The binder covers a surface of a DUF771 domain-containing protein made up of an exposed strand, a helix rich in aromatic and small nonpolar side chains, and a neighboring charged patch.

Target sequence: MPSFKVIEDESNYLVFTPEQFEAAVERARSYLEGQRWKVKDCIERLNGYRRSDFVNYVLIPKRDELERIGALLQWHDADHRDYLFKATTMSKWLDDNLDQITKGGWR

The starting design is an 89-residue minibinder: SMKYLQDMRNEVFIEVKETGERVPKIPEDSDQARAILLLIHDALKAKFAKRPSPSLRKAIEALEVAIRTLAKDAIAKAKRLVKEWNESQ

All structures and effects described here come from computation, and none has been measured in an experiment.

## Mutant 1: Q6Y

Gln6, in the binder's first strand, only grazes target Tyr13. What does tyrosine do here?

Prediction: Binding is essentially unchanged, and the parent sequence stays. The binder shifts, Tyr6 lies against target Leu14, and the backbones of binder Tyr6 and Tyr4 pair with target Leu14 and Phe16. Binder Ile36 leaves target Phe21, which may offset the gain.

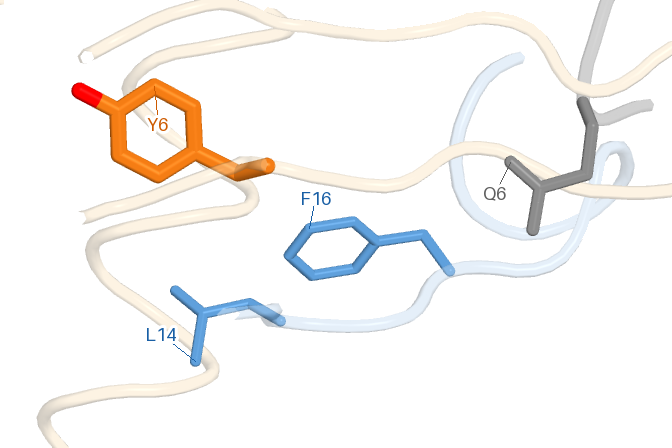
Q6Y near target Leu14 and Phe16, with the old binder laid onto the new pose, the old side chain gray, the new one orange and target residues blue. In every panel, a dashed line is a polar contact in that particular model; the text goes by what most predictions agree on, which may be fewer bonds.

## Mutant 2: V65K

Val65, in the binder's second helix, makes only a glancing contact with target Glu44. How does lysine fare?

Prediction: The replacement is computed to be favorable and enters the parent sequence. Lys65 also hardly reaches Glu44, but the pose shifts and binder Thr69 meets target Asp41. Attraction to this acidic patch is a plausible cause.

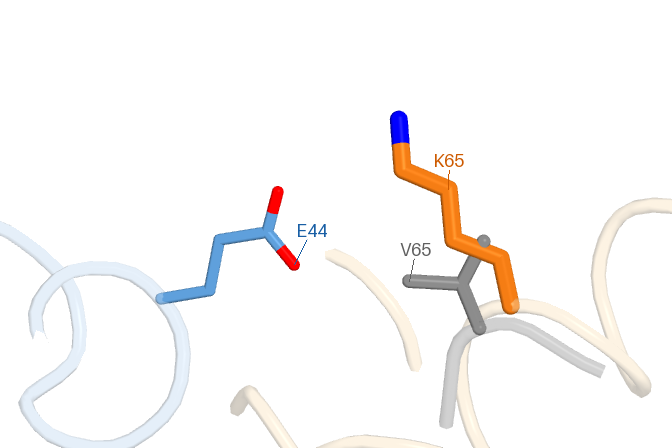
V65K beside target Glu44.

## Mutant 3: R34T

Arg34, in the binder's first helix, rests on target Ala28 and Tyr31. What happens with threonine?

Prediction: This mutant is expected to be a much weaker binder and is dropped. Thr34 keeps Ala28, but in the shifted pose both it and binder Leu38 lose Tyr31. A short, branched side chain probably cannot span the surface that arginine covers.

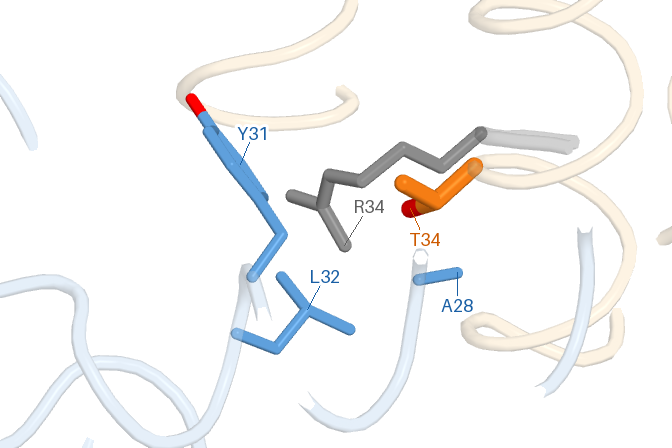
R34T with target Ala28, Tyr31 and Leu32.

## Mutant 4: Q6Y/A71S

Binder Gln6 now has no stable partner, while Ala71, in a binder loop, sits against target Glu44. What do tyrosine and serine do together?

Prediction: The pair is predicted to improve binding, and both are kept. The strand pairing with target Leu14 and Phe16 reappears, and Ser71 hydrogen-bonds to target Asn47 and the Glu44 backbone, although binder Lys72 loses Asn47. Q6Y alone was neutral in an earlier parent, so the hydroxyl may matter, but A71S is not tested separately.

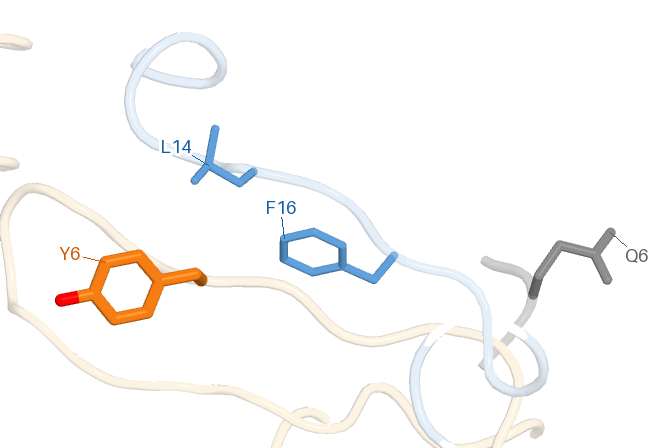
Q6Y near target Leu14 and Phe16, with the old binder laid onto the new pose.

## Mutant 5: S30E

Ser30, in the binder's first helix, makes no lasting contact with the target. Does glutamate change anything?

Prediction: The mutant is expected to be a stronger binder and becomes the parent sequence. Glu30 forms a salt bridge with target Arg45, though it also approaches the like charge of target Asp95. A longer polar side chain probably reaches partners that serine cannot.

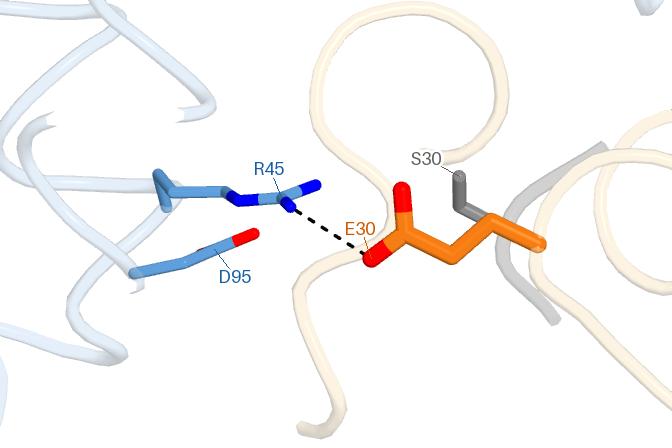
S30E with target Arg45 and Asp95.

## Mutant 6: Q32E/A49K

In the binder's first helix, Gln32 leans on target Phe21 and Ala49 has no regular partner. What comes of charging both?

Prediction: The pair is computed to be neutral and is not kept. Glu32, similar in shape to glutamine, still meets Phe21, and Lys49 finds nothing to hold.

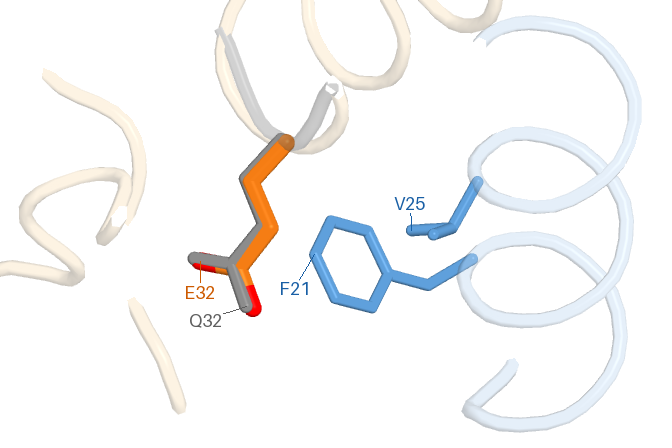
Q32E with target Phe21 and Val25.

## Mutant 7: Y6M/M8I

Binder Tyr6 and Met8 lie against target Leu14 and Asn12 respectively, bonding backbone to backbone. How do methionine and isoleucine compare?

Prediction: Binding is expected to be similar, so the parent sequence stands. The packing and backbone bonds persist, which suggests that this pairing depends little on the exact side chains.

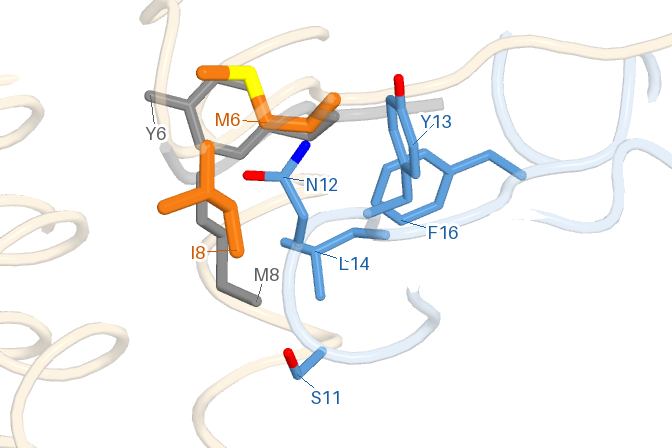
Y6M/M8I along target Asn12, Tyr13, Leu14 and Phe16.

## Mutant 8: K72E

Lys72, in the binder's third helix, hydrogen-bonds through its backbone to target Asn47. What does reversing its charge do?

Prediction: No real change is computed, and lysine stays. Glu72 makes the same bond, as one might expect of a main-chain contact.

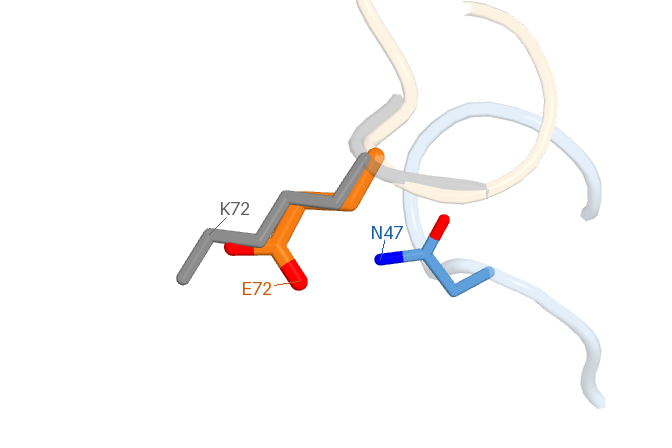
K72E beside target Asn47.

## Mutant 9: R9W

Arg9, in the loop after the binder's first strand, touches target Asn12. What is the effect of tryptophan?

Prediction: The replacement is computed to be neutral and is set aside. Trp9 rests on target Glu8 instead, apparently an even trade.

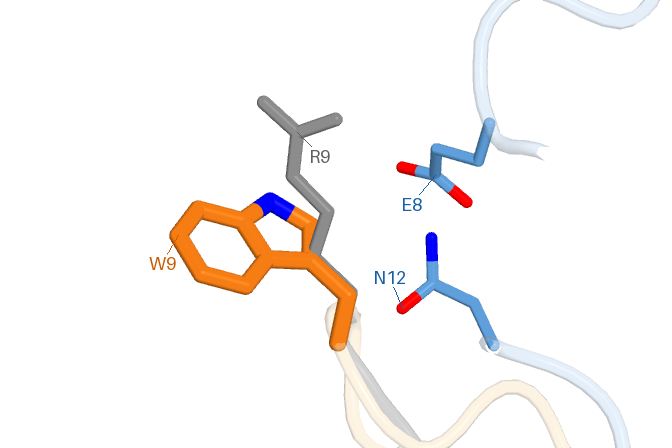
R9W with target Glu8 and Asn12.

## Mutant 10: R9Y

What if binder Arg9, still against target Asn12, becomes tyrosine?

Prediction: Expected binding again holds level, and arginine remains. Tyr9 keeps the Asn12 contact, so a positive charge seems unnecessary here.

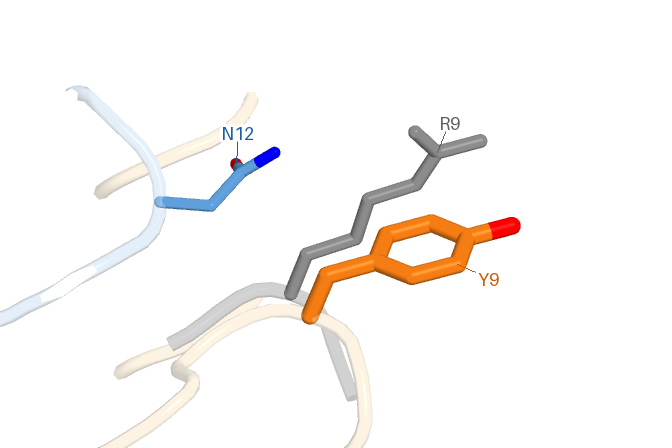
R9Y beside target Asn12.

## Mutant 11: L5I/R34Y

Leu5, in the binder's first strand, covers target Tyr13 and Val15, while binder Arg34 covers target Ala28 and Tyr31. How do isoleucine and tyrosine fare?

Prediction: Together they are predicted to impair binding greatly and are discarded. Ile5 loses Val15, and Tyr34 trades Ala28 for target Leu32. Binder Glu30 loses its salt bridge to target Arg45, and binder Ile67 leaves Tyr31. The rigid ring may disturb its neighbors, consistent with the sensitivity seen in R34T, but L5I could share the blame.

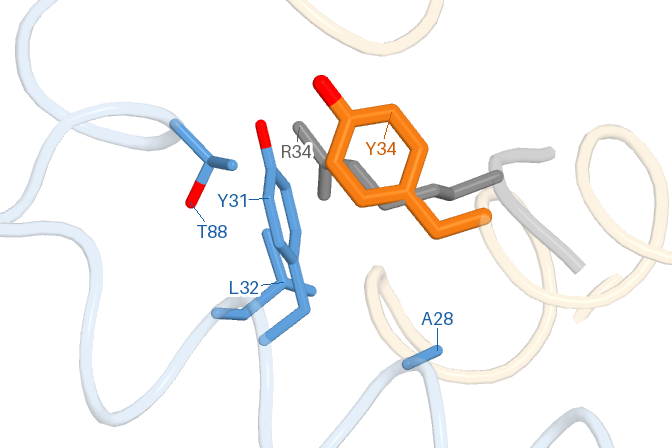
R34Y with target Ala28, Tyr31, Leu32 and Thr88.

## Mutant 12: K72T

Binder Lys72 holds target Asn47 through its backbone. Does threonine make a difference?

Prediction: The computed effect is negligible, and the parent sequence is retained. Thr72 adds a side-chain hydrogen bond to Asn47, which may merely replace one to water.

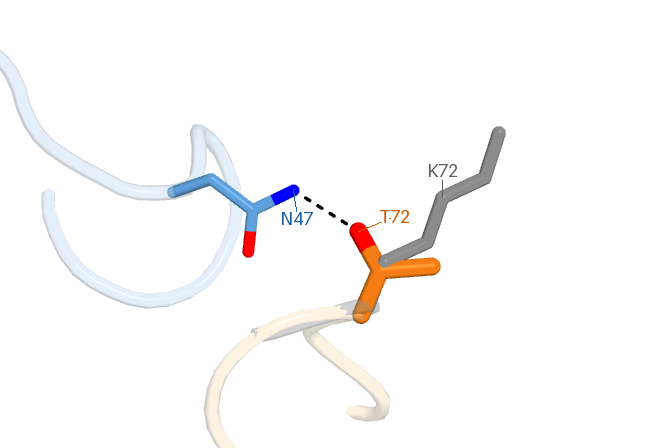
K72T beside target Asn47.

## Mutant 13: R68K

Arg68, in the binder's second helix, forms a salt bridge with target Asp41 and hydrogen-bonds to target Gln35 and the Arg36 backbone. What happens with lysine?

Prediction: This is expected to be a comparable binder and is not adopted. Lys68 keeps the salt bridge but loses the hydrogen bonds. New packing of binder Thr69 on target Arg45 and binder Ala74 on target Glu44 may compensate.

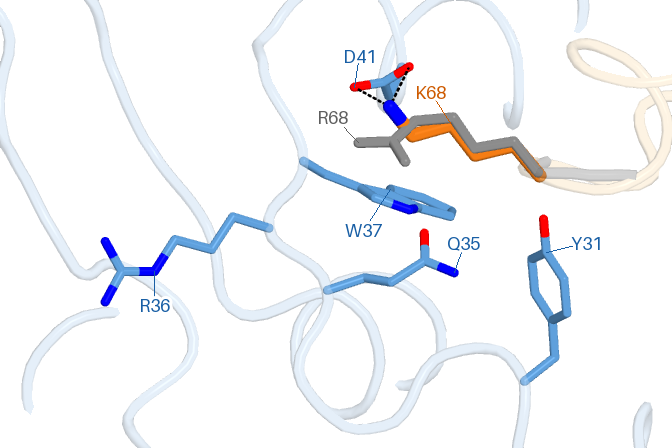
R68K with target Gln35, Arg36 and Asp41.

## Mutant 14: R22E

Arg22, in the binder's third strand, forms a salt bridge with target Glu8. What follows from making it acidic?

Prediction: Binding is predicted to stay about the same, and arginine is kept. Glu22 has no lasting contact, so the lost bridge was probably worth little, as is common for ion pairs exposed to water.

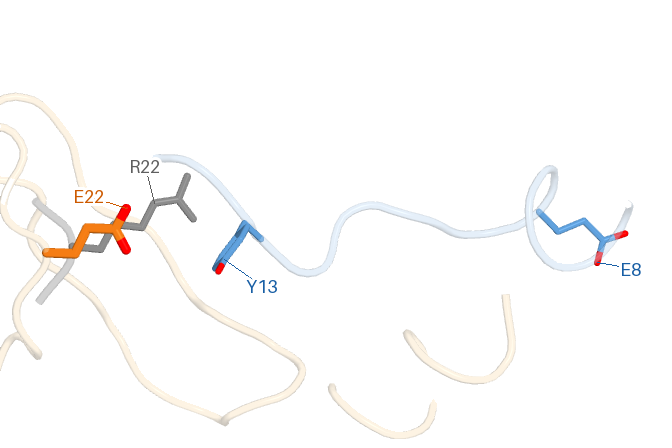
R22E with target Glu8 and Tyr13.

## Mutant 15: Y6I/E30N

Binder Tyr6 pairs with target Leu14, and binder Glu30 bridges to target Arg45 near Asp95. What do isoleucine and asparagine do?

Prediction: The pair is computed to be neutral, leaving the parent sequence in place. Ile6 preserves the pairing and also touches target Phe16. Asn30 gives up the salt bridge but hydrogen-bonds to Asp95, so relief from repulsion may balance the loss.

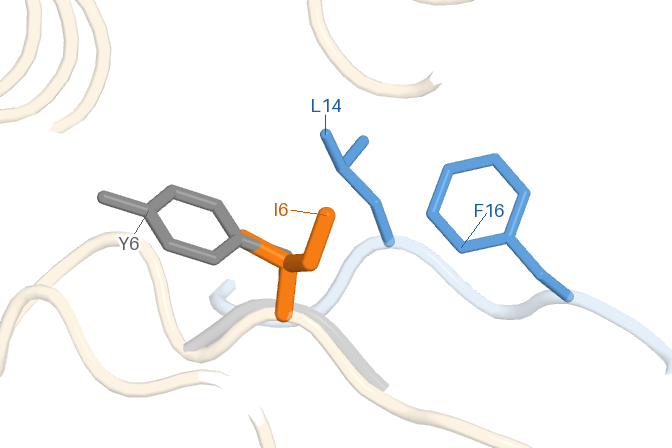
Y6I with target Leu14 and Phe16.

## Mutant 16: R68L

Binder Arg68 has polar links to target Gln35, Arg36 and Asp41. How does nonpolar leucine compare?

Prediction: Little change in binding is expected, and the replacement is not carried forward. Leu68 loses those links and settles against target Trp37. Hydrophobic contact, with the same neighboring gains as in R68K, may make up the difference.

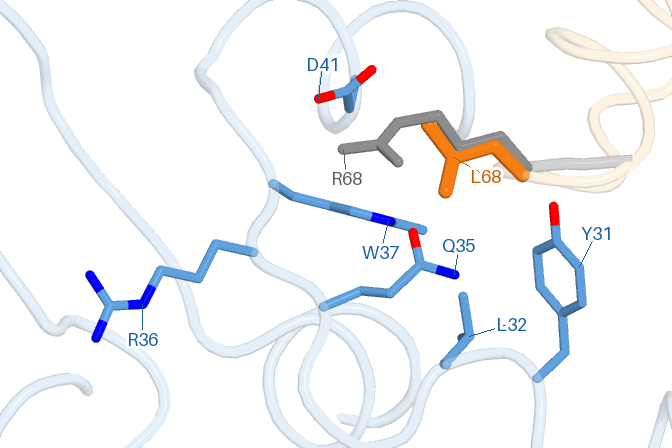
R68L with target Gln35, Arg36, Trp37 and Asp41.

## Mutant 17: R9K/D73K

Binder Arg9 touches target Asn12, while Asp73, in the binder's third helix, contacts target Asn47 and bonds to it through its own backbone. What does lysine do at both sites?

Prediction: The computed result matches the parent sequence, which stays. The existing contacts survive, and Lys73 adds a hydrogen bond to the Asn47 backbone that apparently contributes little.

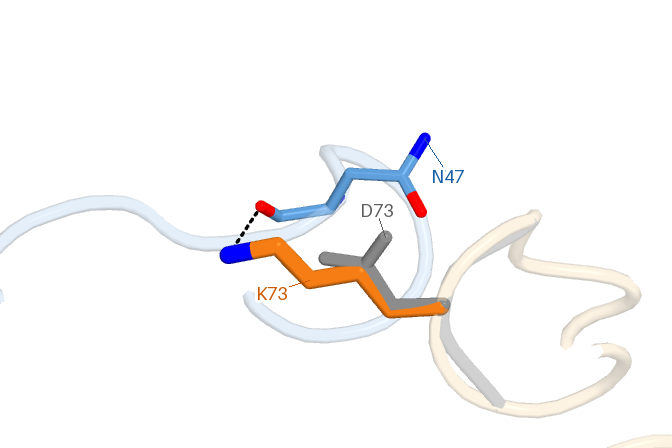
D73K beside target Asn47.

## What this target wants

The best design is mutant 5, which carries Q6Y/S30E/V65K/A71S. Its interface is modelled with confidence, and it is expected to be a much stronger binder than the starting design.

Final sequence: SMKYLYDMRNEVFIEVKETGERVPKIPEDEDQARAILLLIHDALKAKFAKRPSPSLRKAIEALEKAIRTLSKDAIAKAKRLVKEWNESQ

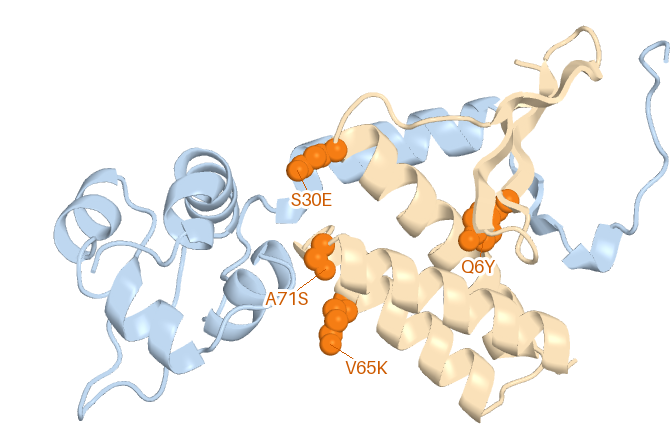
The final complex, with the target pale blue, the binder pale orange and side chains that differ from the start as orange spheres.

The predictions favor a binder helix laid across target Phe21, Ala24, Ala28 and Tyr31. Binder Ala35, Leu38 and Leu39 supply nonpolar packing there, though none is varied. Long, flexible Arg34 appears especially important. Alongside, binder residues 4, 6 and 8 pair with the target strand through their backbones, and position 6 accepts tyrosine, methionine or isoleucine.

At the charged patch, the predictions favor binder Lys65, which forms a salt bridge with target Glu44 in the final model, and a polar residue at binder position 30 that reaches target Arg45 or Asp95. Binder Ser71, favored in combination with Tyr6, offers a small hydrogen-bonding side chain to the Glu44 backbone.

Binder positions 9, 22, 68 and 72 tolerate changes in charge without any predicted gain. What the predictions argue against is a short, branched residue at position 34, and probably an aromatic one too, since both mutants that replace Arg34 cost neighboring binder residues their contact with target Tyr31.